The target was a DUF6876 domain-containing protein from Burkholderiaceae, and the sequence used may represent just one domain of it.

Target sequence: MSNAQQPITNGNDENRGGSSAPQALTTADDATHLKDGTIDANNLRTALRHFTGTENLYGLGVLFRNAVYTDGVHFLIQSAQCAWFVTDSMAWVAQKVPGRNYDDGFMTVELHPQADGGAELLITDGNGKTLYTQRYTSHTFPLNEGIKLYAVWGETSRGPCWYLMLTSEY

Starting binder, a nanobody (VHH): EVQLVESGGGLVQPGGSLRLSCAASGFTFRNSAMSWVRQAPGKGLEWIGRINPDSITEYNPSLQSLVTISRDNSKNTLYLQMNSLRAEDTATYYCARFSFLSRGFDYWGQGTTVTVSS

Backbone model:
Amino acid sequence: MSNAQQPITNGNDENRGGSSAPQALTTADDATHLKDGTIDANNLRTALRHFTGTENLYGLGVLFRNAVYTDGVHFLIQSAQCAWFVTDSMAWVAQKVPGRNYDDGFMTVELHPQADGGAELLITDGNGKTLYTQRYTSHTFPLNEGIKLYAVWGETSRGPCWYLMLTSEY
Amino acid sequence: EVQLVESGGGLVQPGGSLRLSCAASGFTFRNSAMSWVRQAPGKGLEWIGRINPDSITEYNPSLQSLVTISRDNSKNTLYLQMNSLRAEDTATYYCARFSFLSRGFDYWGQGTTVTVSS
Repeated sequence: MSNAQQPITNGNDENRGGSSAPQALTTADDATHLKDGTIDANNLRTALRHFTGTENLYGLGVLFRNAVYTDGVHFLIQSAQCAWFVTDSMAWVAQKVPGRNYDDGFMTVELHPQADGGAELLITDGNGKTLYTQRYTSHTFPLNEGIKLYAVWGETSRGPCWYLMLTSEY
Repeated sequence: EVQLVESGGGLVQPGGSLRLSCAASGFTFRNSAMSWVRQAPGKGLEWIGRINPDSITEYNPSLQSLVTISRDNSKNTLYLQMNSLRAEDTATYYCARFSFLSRGFDYWGQGTTVTVSS
């Protein structure tokens, strides 16, 4: 019993095809909006819980070659119109390379709406240490509780990379 | 090499409490999600719960009121607190490391045995 038994797991079934996820995201987008086109926060919360792993990984462009994001984050960007949050966060995170200028391979990436109509971007090491903050005087994020994401350093076929994901996808 | 070593098992009377420990080495503990799993004699594996690097926990709903998982990243140690123990909690208890990329447990400890008997 001392050696690792193969995991009791939901399986590692990352599919590189990914075609089925875009259709589900389109359907979820229809379900997350009210008749006037605004986002229904409760439907968005419910839809986000369905992301428990990812079939696809998405790049952030040539400036962020060591960073990718998951299906859940892809859905979040589209449904919450929050590319500004993701891009600002990864502009900081992607500059950190574990083993060179950062000691860990894990961060939390958080958006905290404030009562005054602004918001705070907060990046932590997950263990009580604030790594970065940024203040917005206004924002368009539709969930008043904000959101918490994970950034996790891991291997890809093209070398190691930051994965930005919903906490439910971890 | 990755090592996980459980301790704290033994004989305990019904209604008692016990704290198990899992000492981790050979990897960056603070970056890993960790789980507890148990196996009663003659039974299959039963997942107890998981703790993420930021100490957010998720529990098997049937055990949630009886157990608490915690971690001390400065000591590379995972803990399982069990209360109000019953005979059916007799089992071998394992800690396991969760691998995000494989979506499962890639390393397991040897286990520590808990016997609940009067």

The site lay on target strands carrying Phe106, Lys148, Tyr150, Val152 to Glu155, Tyr163 and Met165, along with neighboring loops and the chain's last residues, Glu169 and Tyr170. Numbering runs sequentially along each chain, without an antibody scheme. The structures were all computed, so every effect on binding is a prediction rather than a measurement. Each candidate was made from the best design so far, called the template.

The first candidate had leucine in place of Arg103, a CDR3 residue that hydrogen-bonded to the target backbone at Thr52 and Glu169. Predicted binding was about the same, and the starting design remained the template. Leucine only grazed target Thr54, and the pose shifted. Some packing was lost elsewhere, but binder Arg50 and Asn52 gained hydrogen bonds to the backbone of target Thr167, which may have compensated.

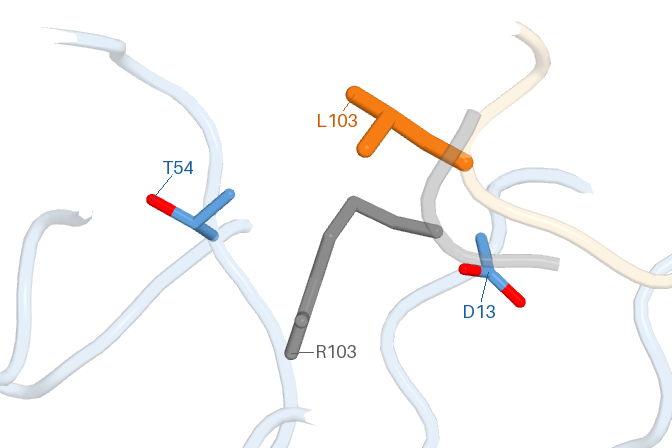
Leucine (orange) in place of Arg103 (gray), with target Asp13 and Thr54 (blue) and the old binder laid onto the new pose. Only one of the repeated predictions is pictured each time, with dashes for its possible hydrogen bonds; the description keeps to bonds found in a majority of the models.

Glutamine in place of Arg103 removed the same arginine from beside target Thr52 and Glu169. This candidate underperformed in silico. In a shifted pose, glutamine merely brushed target Thr52, Gly53 and Thr54, while binder Phe100 gained contact with Thr54. Unlike the leucine candidate, it formed no replacement hydrogen bonds, a possible reason for the difference.

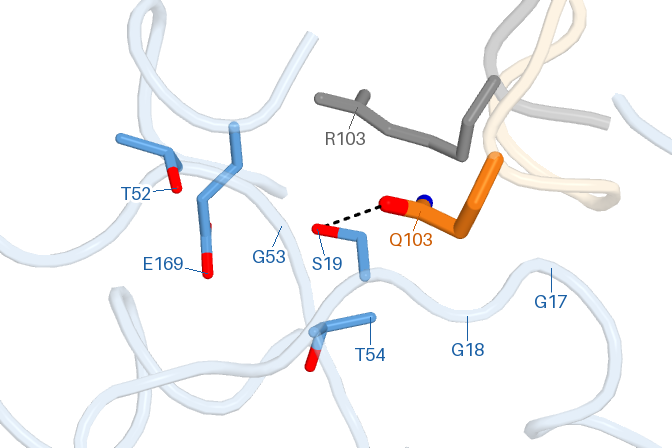
Glutamine in place of Arg103, with target residues including Thr52, Gly53, Thr54 and Glu169.

The next candidate combined aspartate in place of Ile56 in CDR2 with tyrosine in place of Phe98 in CDR3. The isoleucine had lightly touched target Lys148 and Tyr150, and the phenylalanine had only just reached target Tyr170. The pair gave a predicted gain and became the template. The pose shifted, with Asp56 forming a salt bridge to Lys148 and Tyr98 resting against Tyr170. Either charge pairing or closer aromatic packing could have helped, but neither mutation was tested alone.

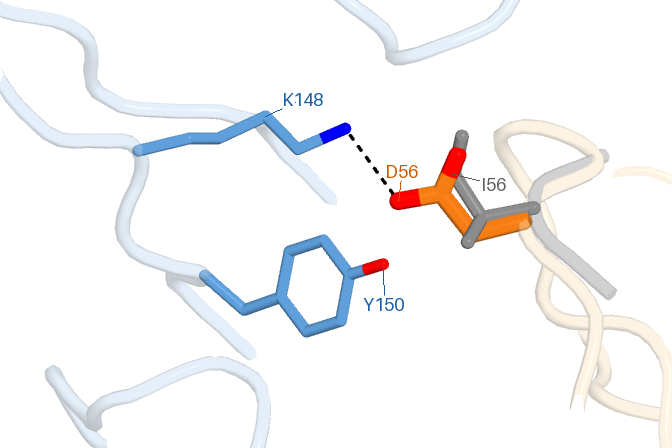
Aspartate in place of Ile56, with target Lys148 and Tyr150.

Aspartate in place of Asn52 altered a CDR2 residue that hydrogen-bonded to target Tyr150 and lay against target Tyr170. The mutation was computed to be unfavorable. Aspartate kept those contacts and added packing against Tyr150, but the pose moved and binder Phe100 lost touch with target Val152. A charge partly buried between aromatic rings may have cost more to strip of water than the neutral amide did.

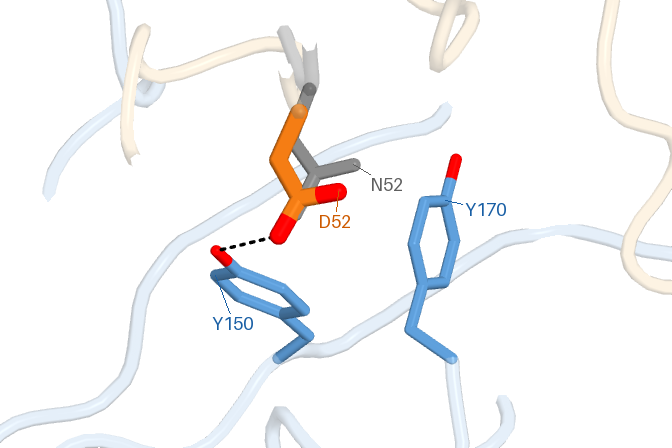
Aspartate in place of Asn52, with target Tyr150 and Tyr170.

Valine in place of Arg50 in CDR2 came together with asparagine in place of Arg103. In the template, Arg50 skimmed target Tyr170, and Arg103 bonded to the backbone of target Thr52 and Glu169. By the model, this candidate was far less likely to bind. It could not be placed reliably on the target, so there were no new contacts to interpret. Shortening both arginines may have removed useful reach and positive charge near the target's acidic end, though their shares of the loss could not be separated.

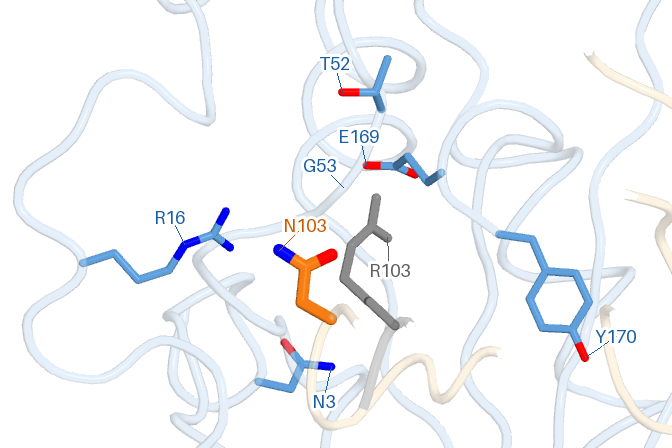
Asparagine in place of Arg103, with target residues including Thr52, Gly53, Glu169 and Tyr170.

Valine in place of Asp54 followed. This CDR2 aspartate formed a salt bridge with target Lys148, hydrogen-bonded to target Tyr150, and sat against that ring and target Gly126. The result was a large predicted loss, and no dependable pose emerged. Valine can neither pair with a charge nor accept a side-chain hydrogen bond, so the mutation probably removed a polar anchor.

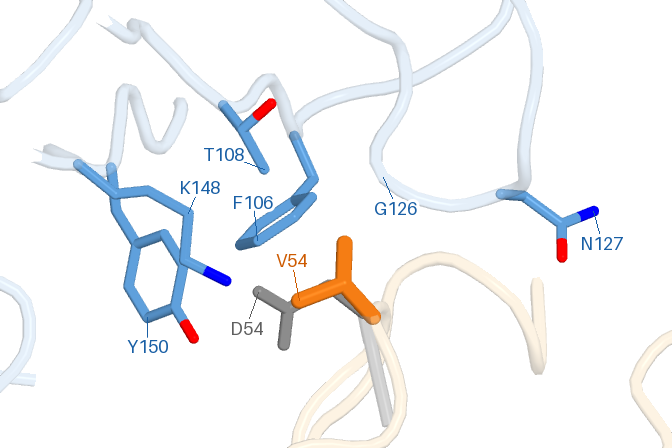
Valine in place of Asp54, laid onto the earlier design's pose, with target residues including Gly126, Lys148 and Tyr150.

Another candidate carried isoleucine in place of Asp54 and threonine in place of Ser102. The aspartate engaged target Gly126, Lys148 and Tyr150, whereas the CDR3 serine had no lasting target contact. The pair underperformed badly in silico, and its position on the target was uncertain. Losing the carboxylate was the likelier cause, given the valine result, although an effect of the threonine could not be excluded.

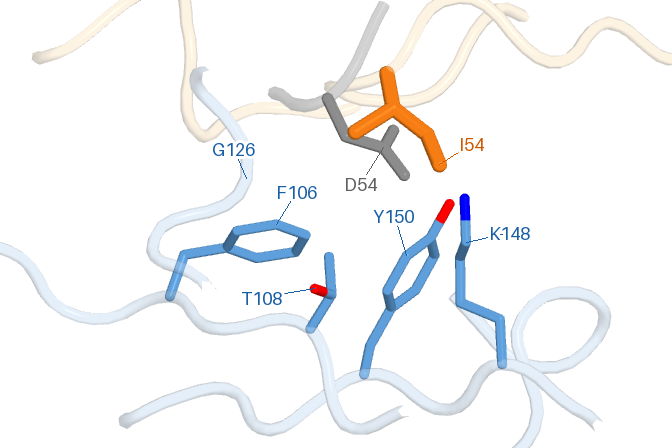
Isoleucine in place of Asp54, with target Phe106, Thr108, Gly126, Lys148 and Tyr150.

Valine in place of Asn52 exchanged the amide that bonded to target Tyr150 and touched target Tyr170 for a branched hydrocarbon. The model rated this candidate less likely to bind. Valine packed against both rings but gave up the hydrogen bond. As the pose shifted, binder Asn31 and Ala33 gained hydrogen bonds, while binder Phe100 lost target Val152 and binder Arg103 lost its bond to target Thr52. Together with the aspartate result, this suggested that position 52 suited a side chain both polar and uncharged.

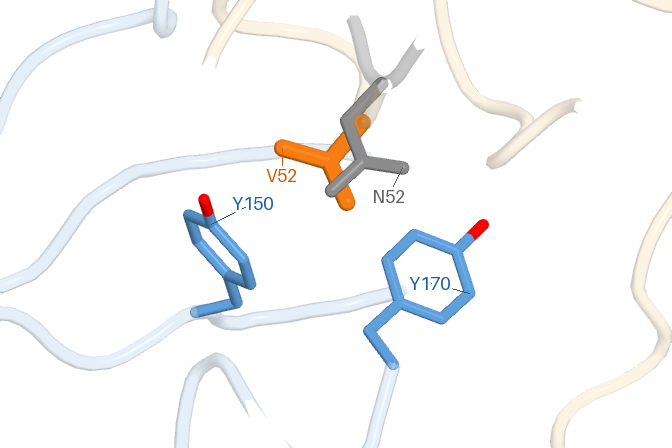
Valine in place of Asn52, with target Tyr150 and Tyr170.

Next came histidine in place of Arg50, whose only target contact was a light one with Tyr170. This brought a predicted loss. Histidine made no persistent contact, and although a few contacts appeared elsewhere, binder Arg103 lost its hydrogen bonds to the backbone of target Thr52 and Glu169. Arg50 may therefore have mattered indirectly, by helping to hold CDR3 in position.

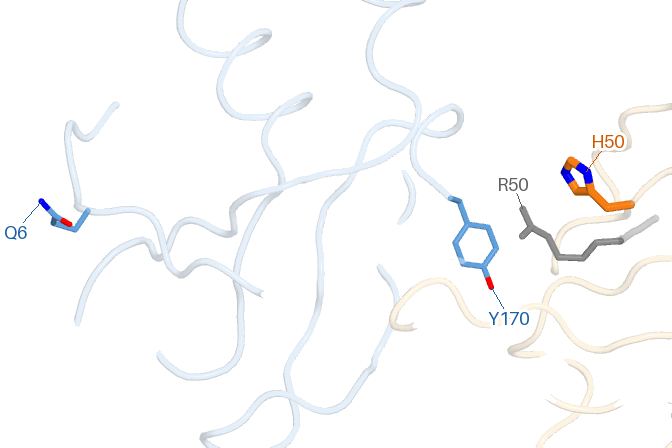
Histidine in place of Arg50, with target Gln6 and Tyr170.

Aspartate in place of Phe105 changed a CDR3 residue that had no regular contact with the target. The mutation was computed to be roughly neutral and was not carried forward. Aspartate did not engage the target either, which probably explained why so large a change in chemistry mattered so little.

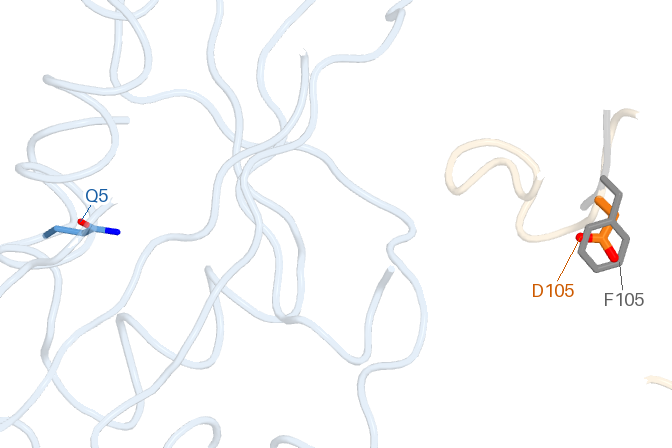
Aspartate in place of Phe105, with target Gln5.

Methionine in place of Phe100 replaced a CDR3 ring nestled among target Val152, Tyr163, Met165 and Tyr170. The candidate underperformed the template in silico. Methionine retained Met165 and Tyr170 but no longer packed against Val152 or Tyr163. The pose also shifted, and binder Arg103 lost its bond to target Glu169. A thin, flexible chain apparently filled this hydrophobic patch less well than a broad, rigid ring.

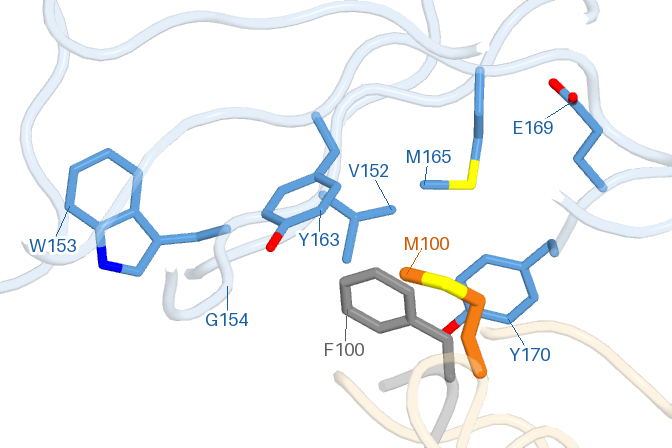
Methionine in place of Phe100, with target residues including Val152, Tyr163, Met165 and Tyr170.

Tryptophan in place of Tyr59 enlarged a CDR2 residue with no sustained target contact. By the model, the candidate was about as likely to bind as the template, which was retained. Binder Asp54 picked up contact with target Thr108, but the tryptophan itself found no partner, consistent with a position outside the interface.

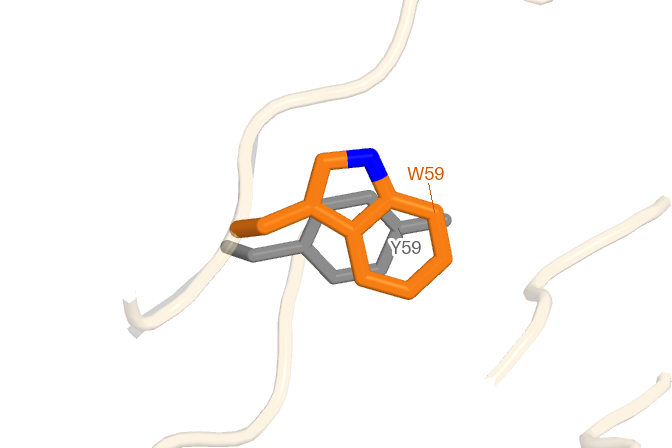
Tryptophan in place of Tyr59, with no target residue near enough to be drawn.

Methionine in place of Pro53 was paired with serine in place of Asp54. The CDR2 proline lay against target Phe106 and Tyr170, next to the aspartate's bonds with target Lys148 and Tyr150. The combination was computed to be strongly unfavorable and yielded no trustworthy pose. Serine, though polar, lacks the charge for a salt bridge, like the other replacements at position 54. Removing the proline might also have loosened the loop, but its effect was not isolated.

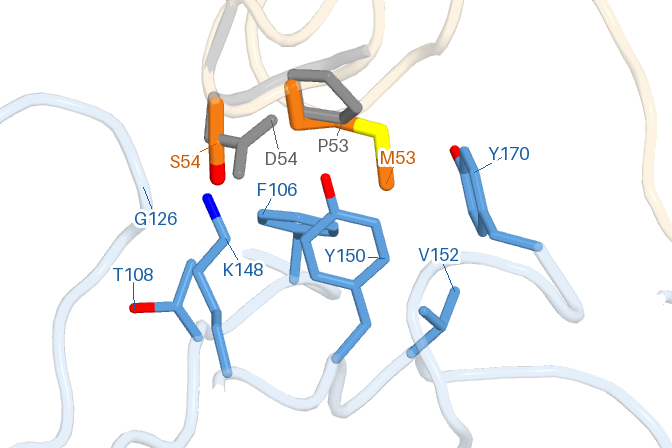
Methionine in place of Pro53 and serine in place of Asp54, laid onto the earlier design's pose, with target residues including Phe106, Lys148, Tyr150 and Tyr170.

Tyrosine in place of Ser99 put a ring at a CDR3 position that had made no stable contact with the target. This candidate outperformed the template in silico and replaced it, carrying Asp56 and Tyr98 along. Tyr99 only brushed target Gly154 and Glu155, but its neighbor Phe100 gained packing against target Trp153. With so little direct contact, the benefit may have come from settling CDR3 against that strand.

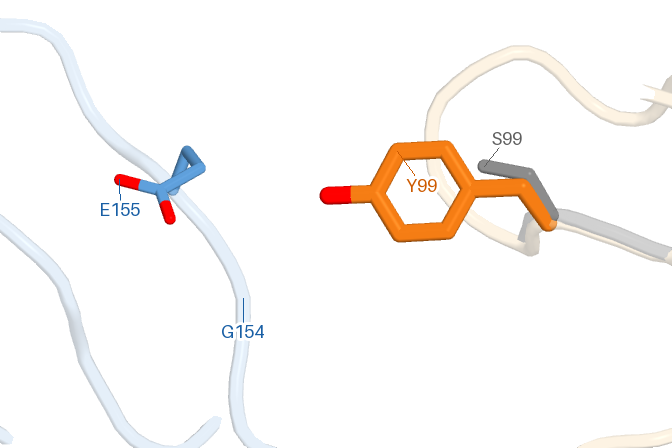
Tyrosine in place of Ser99, with target Gly154 and Glu155.

Aspartate in place of Leu101 altered a CDR3 side chain that rested on target Gly154, Glu155 and Tyr163. The outcome was a predicted loss. Aspartate kept only glancing contact with Glu155 and Tyr163. It offered less nonpolar surface to the tyrosine ring and brought a negative charge near the glutamate, and either could have contributed.

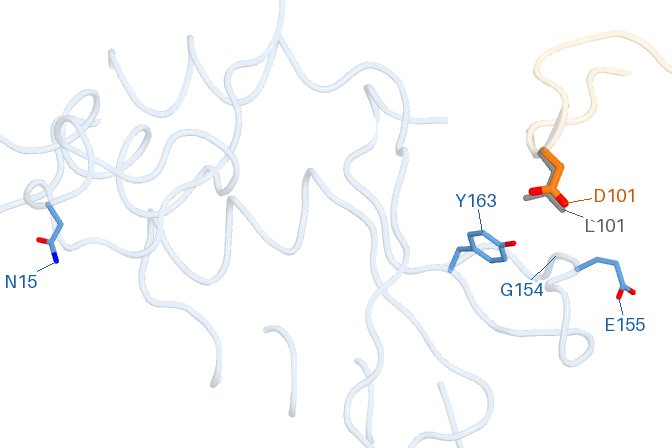
Aspartate in place of Leu101, with target Asn15, Gly154, Glu155 and Tyr163.

Phenylalanine in place of Arg50 removed a side chain that, in this template, packed against target Tyr170. The model made this candidate much less likely to bind. The new ring had no consistent target contact, and binder Arg103 lost a hydrogen bond to the backbone of Tyr170. As with histidine, the disturbance reached CDR3, suggesting that arginine's length or charge supported this part of the interface. The contact changes alone did not explain the size of the loss.

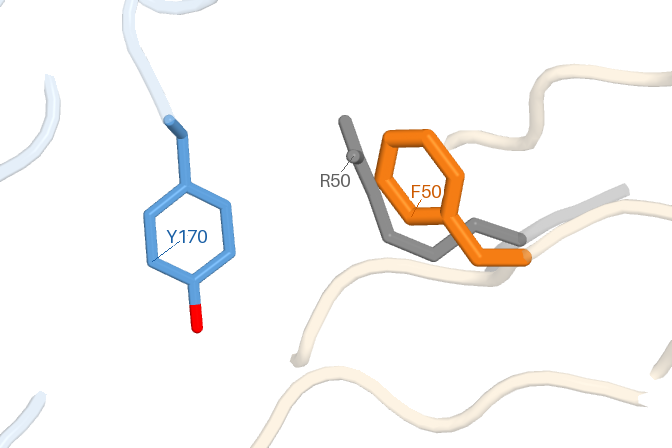
Phenylalanine in place of Arg50, with target Tyr170.

Glycine in place of Ala33 took the methyl group from a CDR1 residue that leaned on target Tyr170. The mutation was computed to be favorable and was kept. The packing gave way to a hydrogen bond between the Gly33 backbone and Tyr170. Removing the methyl probably let the tyrosine approach the binder's main chain more closely.

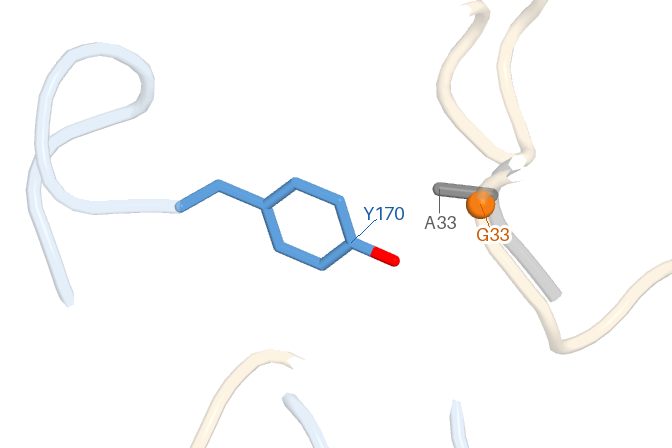
Glycine in place of Ala33, with target Tyr170.

That candidate was the best overall. By the model, it was far more likely to bind than the starting nanobody, and its interface was predicted with confidence. It carried glycine in place of Ala33, aspartate in place of Ile56, tyrosine in place of Phe98 and tyrosine in place of Ser99.

Final sequence: EVQLVESGGGLVQPGGSLRLSCAASGFTFRNSGMSWVRQAPGKGLEWIGRINPDSDTEYNPSLQSLVTISRDNSKNTLYLQMNSLRAEDTATYYCARYYFLSRGFDYWGQGTTVTVSS

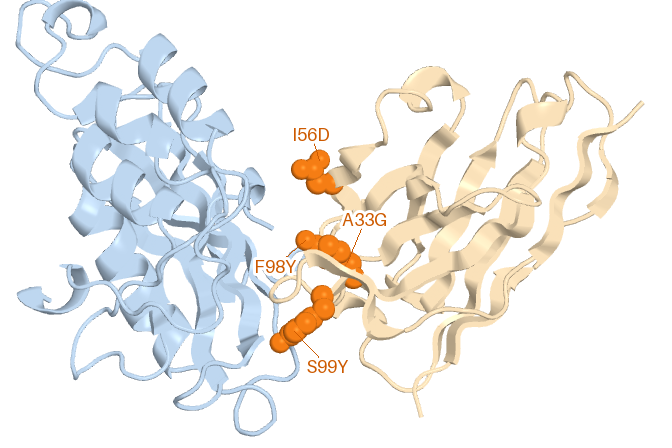
The whole final complex, with the target in pale blue, the binder in pale orange and the side chains that differ from the start as orange spheres.

Overall, the predictions favored a binder that surrounded target Tyr170, with a polar anchor on one side and hydrophobic packing on the other. Binder Arg50, Asn52, Pro53, Tyr98 and Phe100 enclosed that tyrosine, and glycine at 33 offered it a backbone hydrogen bond. The anchor was aspartate at 54, facing target Lys148 and Tyr150 and supported by a neutral amide at 52. The packing came from an aromatic ring at 100 and a nonpolar side chain at 101, over target Val152 to Glu155, Tyr163 and Met165, with tyrosine preferred to serine at 99. Binder Asp56 and Tyr98 were favored as a pair, although the Asp56 salt bridge was not among the final design's main contacts.

Around this core, binder Arg30, Asn31 and Asn73 engaged target Asp104, Gly105 and Asn127, respectively, but were never varied. Binder Arg103 bonded to the target backbone and tolerated leucine but not glutamine, while the mutations at binder positions 59 and 105 made little predicted difference. The predictions argued most strongly against giving up the binder's Asp54 or Arg50, and also against aspartate or valine at 52, methionine at 100, and a negative charge at 101 beside target Glu155.